Designing a minibinder against a Natrinema RSAM target protein

The surface we are covering has two parts: a loop near the target's N-terminus, with exposed backbone and acidic side chains, and a neighboring patch of strands carrying mostly small or polar residues. The protein is an RSAM target protein of the CGCGG family from Natrinema, and our sequence may be just one domain of it.

Here is the target: MTEDVSGVEPVTRGEHDASWSANLEGPEHAMDRDLIVEQAKDAIVATTAGYHVNLVTHGDHGHPETYLWDELEAAFDGLRLEYVDQCGCGGHVTRAHVLEE

And here is our 92-residue starting minibinder: QRRRAISARRALRGLLVLQASEEFRRLMRELRERPSPERKERARELGRRILREELGFSEADADQVTFEYMAFGARGDDAARELIAEQERAVQ

A model of the two together, with the target as the first chain:
Amino acid sequence: MTEDVSGVEPVTRGEHDASWSANLEGPEHAMDRDLIVEQAKDAIVATTAGYHVNLVTHGDHGHPETYLWDELEAAFDGLRLEYVDQCGCGGHVTRAHVLEE
Amino acid sequence: QRRRAISARRALRGLLVLQASEEFRRLMRELRERPSPERKERARELGRRILREELGFSEADADQVTFEYMAFGARGDDAARELIAEQERAVQ
């Protein structure tokens, strides 16, 4: 199965007016750390201010603080990140709070 | 104007349906006890099917809700119960 194709499914197909969890631990994410960063940004854009998104990143890339958090903070104002836990699936959970102005 | 994702109330109902499925919970126990990519995919596929068939979820919504259950409820029934309680608070 092809892992790096232009047909990669988007992280979400709609705007979230509630807090939610984004799957960034699929096989395509295991093989492509830049995709995790790109789709984490997409997930944040899709999250209505006042809510959060749990970014569940593939464990093969280690703790997301090492490669993800600086990129997210550079891309967005009004964002608060916290590390929640490593889920039972082995992924790391970053909670991104989209703050209200 | 962008499309809206699954509502919090429908997502909660999906989690509850998965929690009530003994077959799904059995696969989750097997996955926890003996992790493998194959077991993970089987559980995820079953969860998607249950939600599509019982609640009429789209493929994307079924996958999202199943993923959330598997990510946060994998440690056992108590962890799944805790996830559901958190989601219940969020819909109030």
């Amino acid at each position: 199965m092809t892992e790096d194709v232009s047909g990669v499914e988007p992280v979400t197909r709609g705007e979230h007016d509630a807090s939610w969890s984004a799957n960034l631990e699929g096989p395509e994410h295991a093989m492509d750390r830049d995709l995790i960063v790109e789709q984490a940004k997409d997930a944040i854009v899709a999250t209505t201010a006042g809510y959060h998104v749990n970014l569940v990143t593939h464990g093969d890339h280690g703790h997301p603080e090492t490669y993800l958090w600086d990129e997210l903070e550079a891309a967005f104002d009004g964002l608060r990140l916290e590390y929640v836990d490593q889920c039972g699936c082995g992924g790391h959970v970053t909670r991104a709070h989209v703050l209200e102005e | 104007q962008r499309r809206r994702a699954i509502s919090a109330r429908r997502a909660l109902r999906g989690l509850l349906v998965l929690q009530a499925s003994e077959e799904f919970r059995r696969l989750m126990r097997e996955l926890r006890e003996r992790p493998s990519p194959e077991r993970k995919e089987r559980a995820r596929e079953l969860g998607r099917r249950i939600l599509r068939e019982e609640l009429g979820f789209s493929e994307a919504d079924a996958d999202q809700v199943t993923f959330e259950y598997m990510a946060f409820g994998a440690r056992g029934d108590d962890a799944a119960r805790e996830l559901i309680a958190e989601q219940e608070r969020a819909v109030q």

Nothing here has been assayed, so every structure and every effect on binding is a model's prediction.

At the outset, binder residues R2 to A5 lie along the target's loop, with R4 pairing with target D17. From the binder's fourth helix, F67, E68 and F72 cover the strands around target S21, while R75 pairs with target D85. Each round makes one or more replacements in the best design so far, which we call the parent sequence.

We begin with F72->T and E86->Q, after which the predicted affinity is lower. Binder F72 lies across target S21, N54, V56 and V93, whereas threonine finds no lasting contact. Binder position 86 merely trades a brush with target R95 for one with H52, and binder E68 gains a hydrogen bond to the target's S21 backbone. Losing the broad ring is the likelier cost, though the two changes are not separated. We keep the parent sequence.

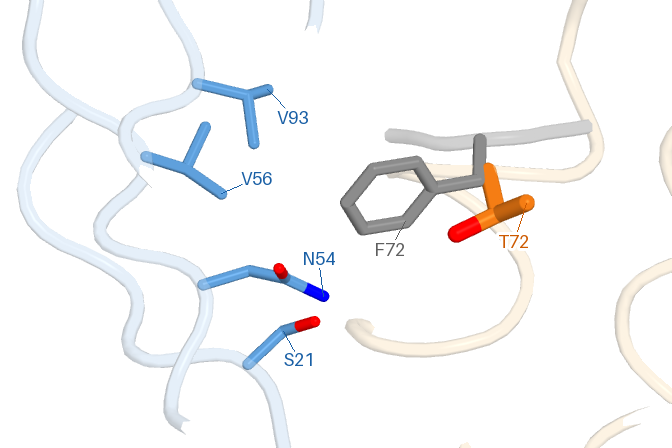
F72->T beside target S21, N54, V56 and V93, with the old side chain in gray, the new one in orange and the target's residues in blue. Here and below, any dashes link polar atoms that lie close in one sampled model; a bond that most other predictions lack is treated as absent in the text.

With R3->T and G56->R, the binder is predicted to bind more readily. Binder position 3 keeps its backbone hydrogen bond with target E15, and threonine adds one to the backbone of target R13. Binder position 56 stays off the target either way. The added bond may help, but we cannot assign the credit. Both replacements enter the parent sequence.

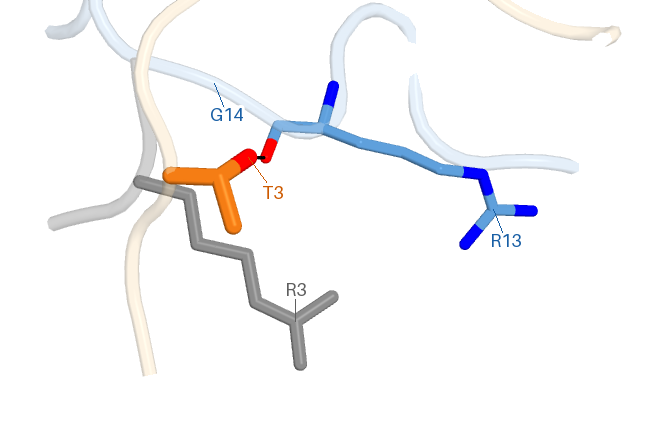
R3->T with target R13 and G14.

Looking at R2->Y with T3->R, the computed verdict is unfavorable. In the current parent, binder R2 forms a salt bridge with target E15; uncharged tyrosine rests on target G14 instead. Arginine at binder position 3 gives up the bond to target R13, and the fourth helix loses contacts with target Q86 and G88. These polar losses plausibly add up, and we drop the pair.

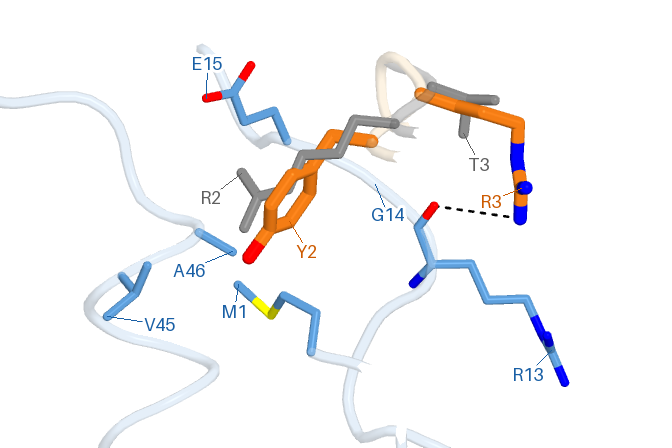
T3->R and R2->Y near target R13, G14, E15 and V45.

So here's the deal with the E68->K, F72->V variant: it is predicted to bind far worse. In the parent, binder E68 hydrogen-bonds to target S21 and binder F72 rests on target N54 and V93. We have reversed a charge and shrunk a ring together, and the model can no longer place the binder reliably, so we have no new contacts to read. The parent stays.

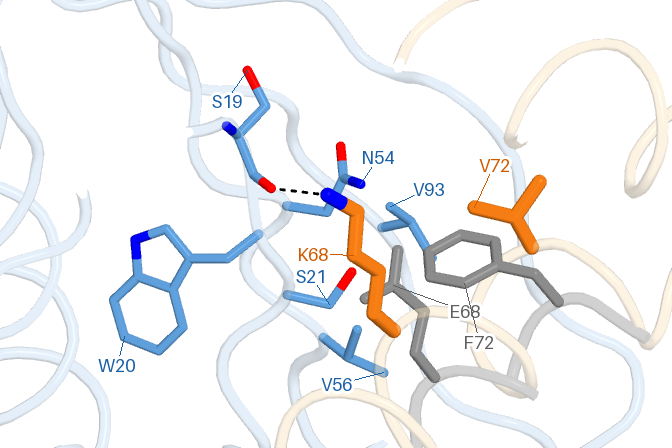
E68->K and F72->V near target W20, S21, N54 and V93.

Against the target, the E88->R form is expected to perform on a par with the parent sequence. Neither side chain, out on the binder's fifth helix, holds a contact with the target, which is presumably why this charge reversal matters so little. We keep E88.

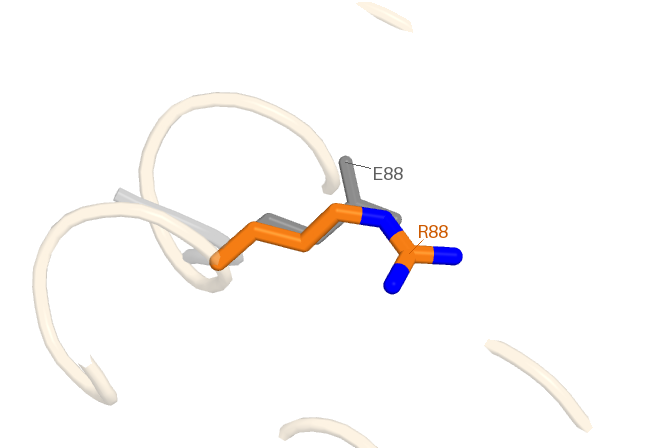
E88->R, with no target residue close enough to be drawn.

After R2->H, A5->D and F67->L, the predicted affinity is much lower. In the parent, binder R2 and A5 hold target E15 and H16, while binder F67 spreads over target S21, A22, N23, E25 and V56. The variant has no trustworthy docked position. An acid beside an acidic loop could hurt, as could a lost positive charge or a lost ring, and we cannot tell which does. None is kept.

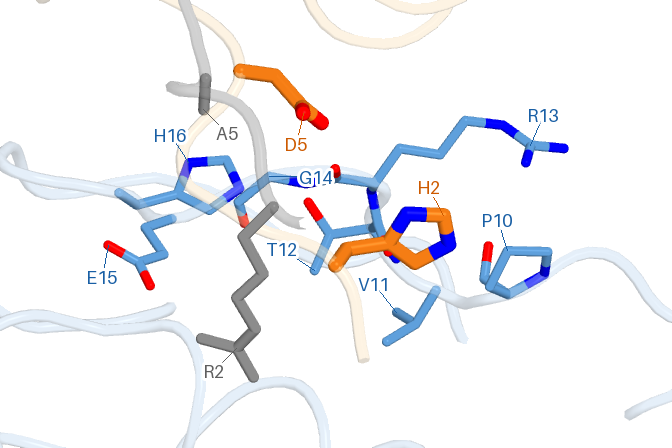
A5->D and R2->H near target G14, E15 and H16, with the variant laid onto the earlier design's pose.

Now take R4->E by itself: the modelled binder engages the target far less readily. Binder R4 forms a salt bridge with target D17, whereas glutamate lies against target R13. The neighbors let go too, with binder R2 losing its bridge to target E15 and T3 its bonds to R13 and E15. A new touch between binder K40 and target C89 does not compensate. We can infer that R4 anchors this segment on the acidic loop, and it stays.

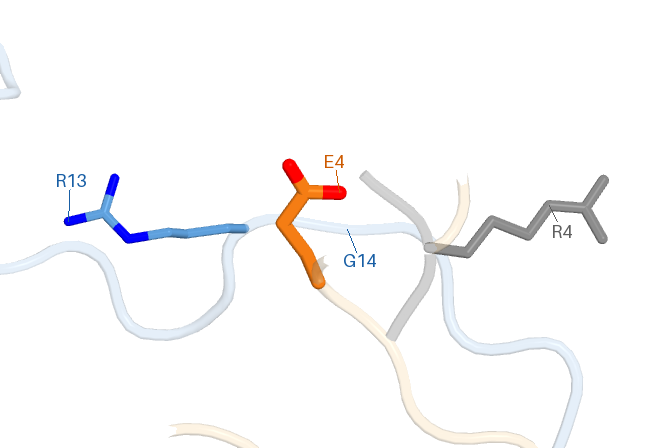
R4->E with target R13 and G14, the old binder laid onto the new pose.

For E68->Y, the predicted verdict is strongly unfavorable. Binder E68 sits against target S21 and hydrogen-bonds to it, and with tyrosine the model finds no convincing way to dock. A bulky ring may simply not fit where a flexible acid does. Since this replacement comes alone, we know that position 68 is sensitive, and we keep the glutamate.

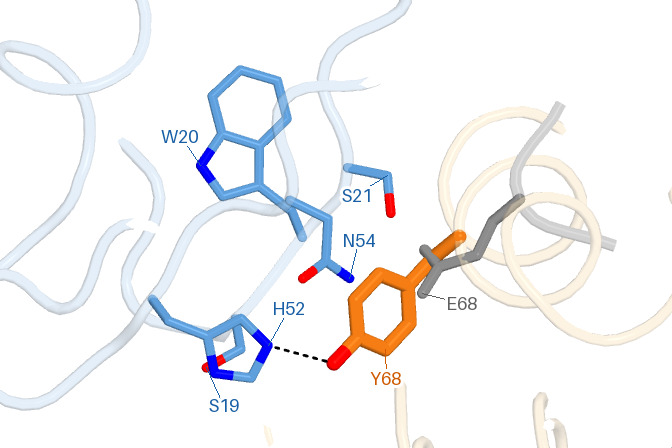
E68->Y near target S19, W20, S21, H52 and N54.

Here's the story with G47->A: it is predicted to bind better. This position, in the binder's third helix, has no persistent contact with the target before or after. Some contacts elsewhere even disappear, including the salt bridge from binder K40 to target E25, so the interface does not explain the gain. Alanine favors a helix more than glycine does and may steady the fold. A47 joins the parent sequence.

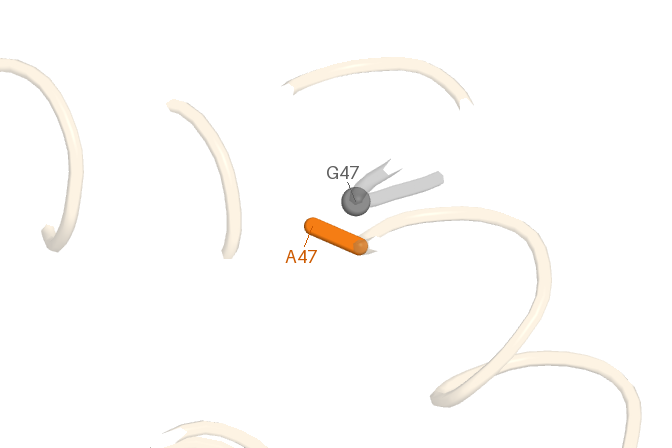
G47->A, with no target residue near enough to show.

The form carrying T3->R, Q19->M and R75->L is expected to perform far worse than the parent sequence. Binder position 3 keeps its backbone bond with target E15, and position 19 remains away from the target. Binder R75 only grazes target D85 to G88 in this parent, and leucine settles on G88. Removing a positive charge near D85 is a possible cost, but the contacts give no clear explanation. We discard all three.

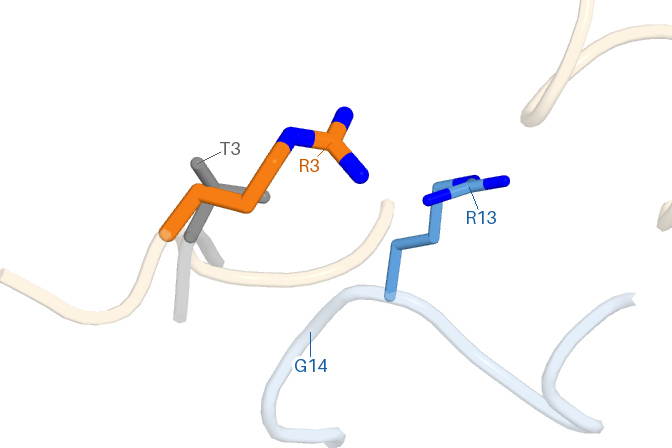
T3->R beside target R13 and G14.

After R2->I, A5->V and A8->G, the computed affinity falls sharply. Isoleucine still touches target E15 but cannot form arginine's salt bridge. Valine rests on target G14 and H16, without the backbone bond that binder A5 makes to E15. Glycine skims target A18 as alanine does, though it may loosen the binder's first helix. New bonds from binder Q64 and E68 to the target's S21 backbone do not rescue the variant. A weakened grip on the loop is a reasonable reading, and the parent stands.

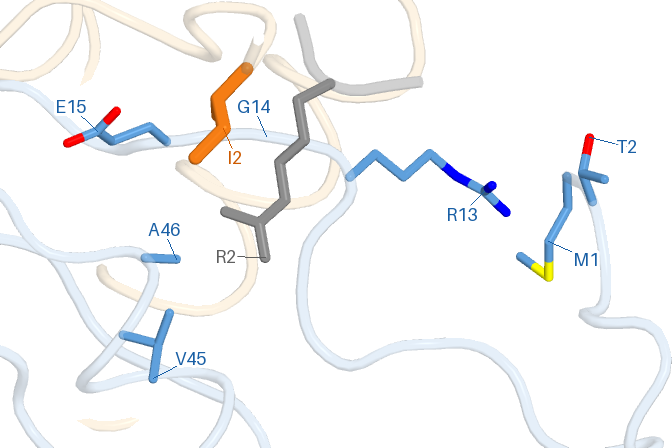
R2->I near target G14, E15, V45 and A46.

Given A5->S and Q64->M, the binder is predicted to bind much less readily. Serine keeps alanine's contacts and adds a hydrogen bond to target H16. Methionine also leans on H16, which binder Q64 hardly reaches, while binder E86 loses a salt bridge with target R95. The local contacts look richer, so they do not account for a drop this large. Neither replacement is kept.

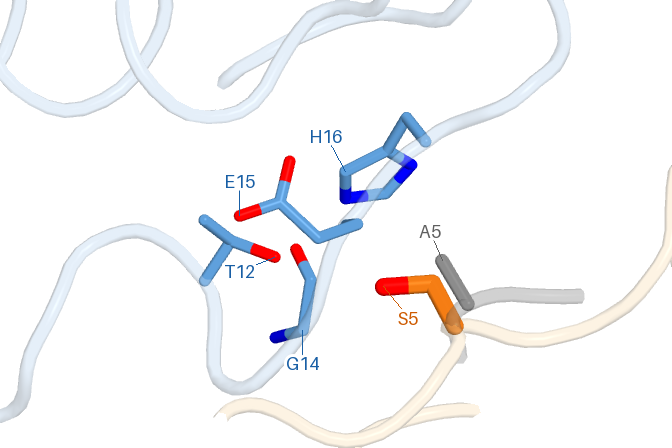
A5->S with target T12, G14, E15 and H16.

Looking at T3->R, A11->K and A71->L, the computed verdict is favorable. Binder position 3 keeps its backbone bond with target E15. Lysine reaches the backbone of target S19, where binder A11 had no regular contact, and leucine covers target V56, where binder A71 only brushed C87. The binder also shifts: its A5 gains contact with target G14, and its A8 and Q64 bond to target D17 and S21. In exchange, binder F67 leaves target E25, F72 leaves V93, and E68 loses a hydrogen bond to S21. The longer side chains at 11 and 71 plausibly bridge gaps, though neither is tested alone. All three go into the parent sequence.

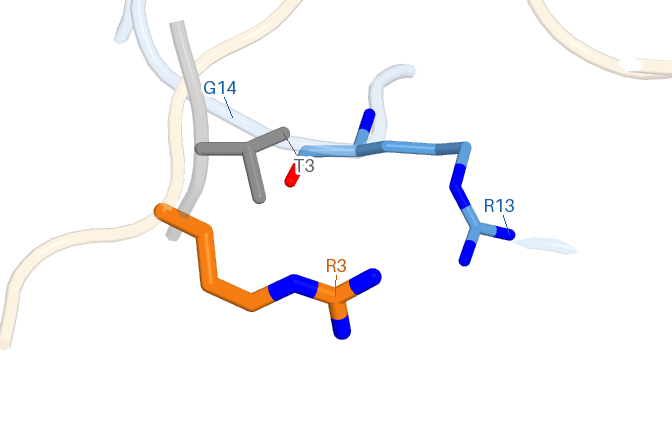
T3->R next to target R13 and G14.

What about S7->P? It is predicted to bind about the same. Serine and proline at this binder loop position both just skim target D17, and the backbone apparently tolerates the stiffer residue. We keep S7.

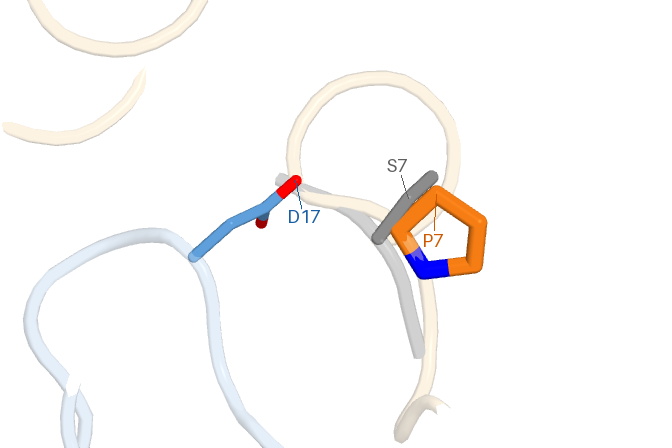
S7->P beside target D17.

Against the target, the L71->H form is expected to do far worse than the parent sequence. Histidine still lies on target V56 and also touches C87, while binder R2 loses its packing on target E15. A polar ring probably pays a price for being buried against valine and cysteine, where leucine is at home. L71 stays.

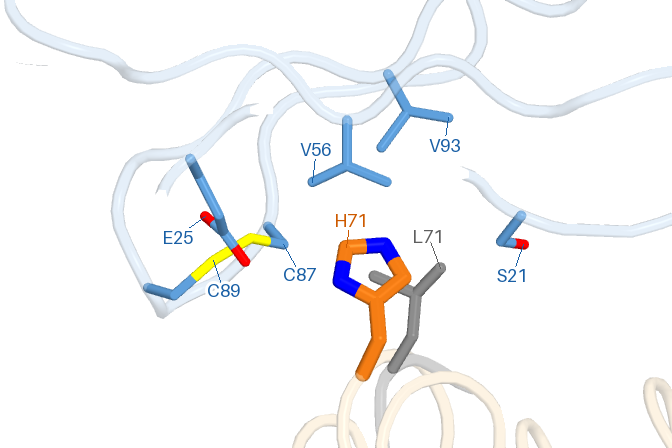
L71->H among target S21, V56, C87 and V93.

After R75->K, the predicted affinity is essentially unchanged. In this parent, binder R75 forms a salt bridge with target D85, and lysine does the same, although binder R2 again loses its packing on target E15. Either positive side chain seems to serve, and we keep arginine.

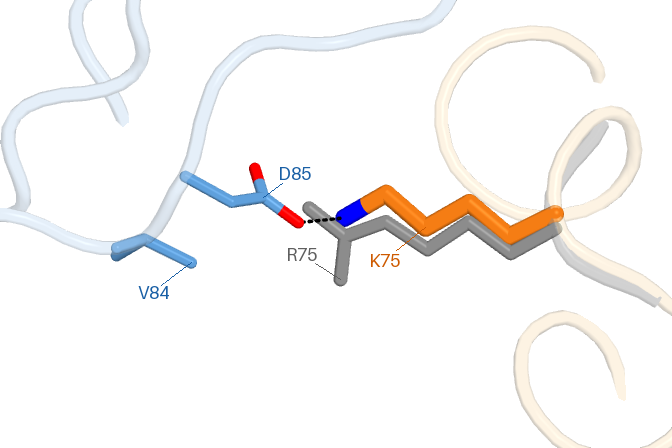
R75->K with target V84 and D85.

That brings us to the best design overall: QRRRAISARRKLRGLLVLQASEEFRRLMRELRERPSPERKERARELARRILREELRFSEADADQVTFEYMLFGARGDDAARELIAEQERAVQ

It carries A11->K, G47->A, G56->R and A71->L, with position 3 back at its original arginine. It is predicted to bind far better than the starting design, and the model is confident of its interface.

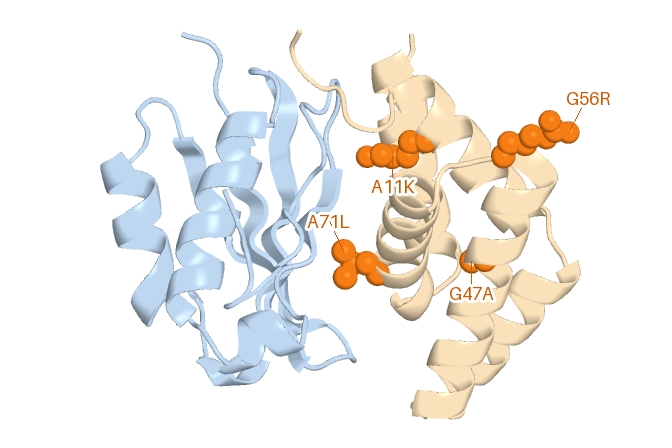
The whole final complex, with the target in pale blue, the binder in pale orange and the side chains that differ from the start as orange spheres.

So what does this target want? Along its acidic loop, the predictions favor positive charge and backbone pairing. The clearest case is binder R4 against target D17, where an acid is very costly. Binder R2 pairs with target E15, and A5 lies on G14 and H16 while bonding to the E15 backbone. Every variant that alters either does worse, although always alongside other changes. Position 3 pairs through its backbone with either arginine or threonine, and K11 extends the binder's reach to target S19.

On the strands, the predictions favor a nonpolar cover over target V56, from binder F67 and L71, with E68 beside target W20 and S21, and arginine or lysine at 75 facing target D85. They argue against tyrosine at 68 and histidine at 71 and, less directly, against shrinking F67 or F72, though F72 is no longer a main contact in the final pose. Away from the interface, they favor alanine over glycine at helical position 47. And an added contact is not enough by itself: several variants touch the target in new places and are still predicted to bind worse.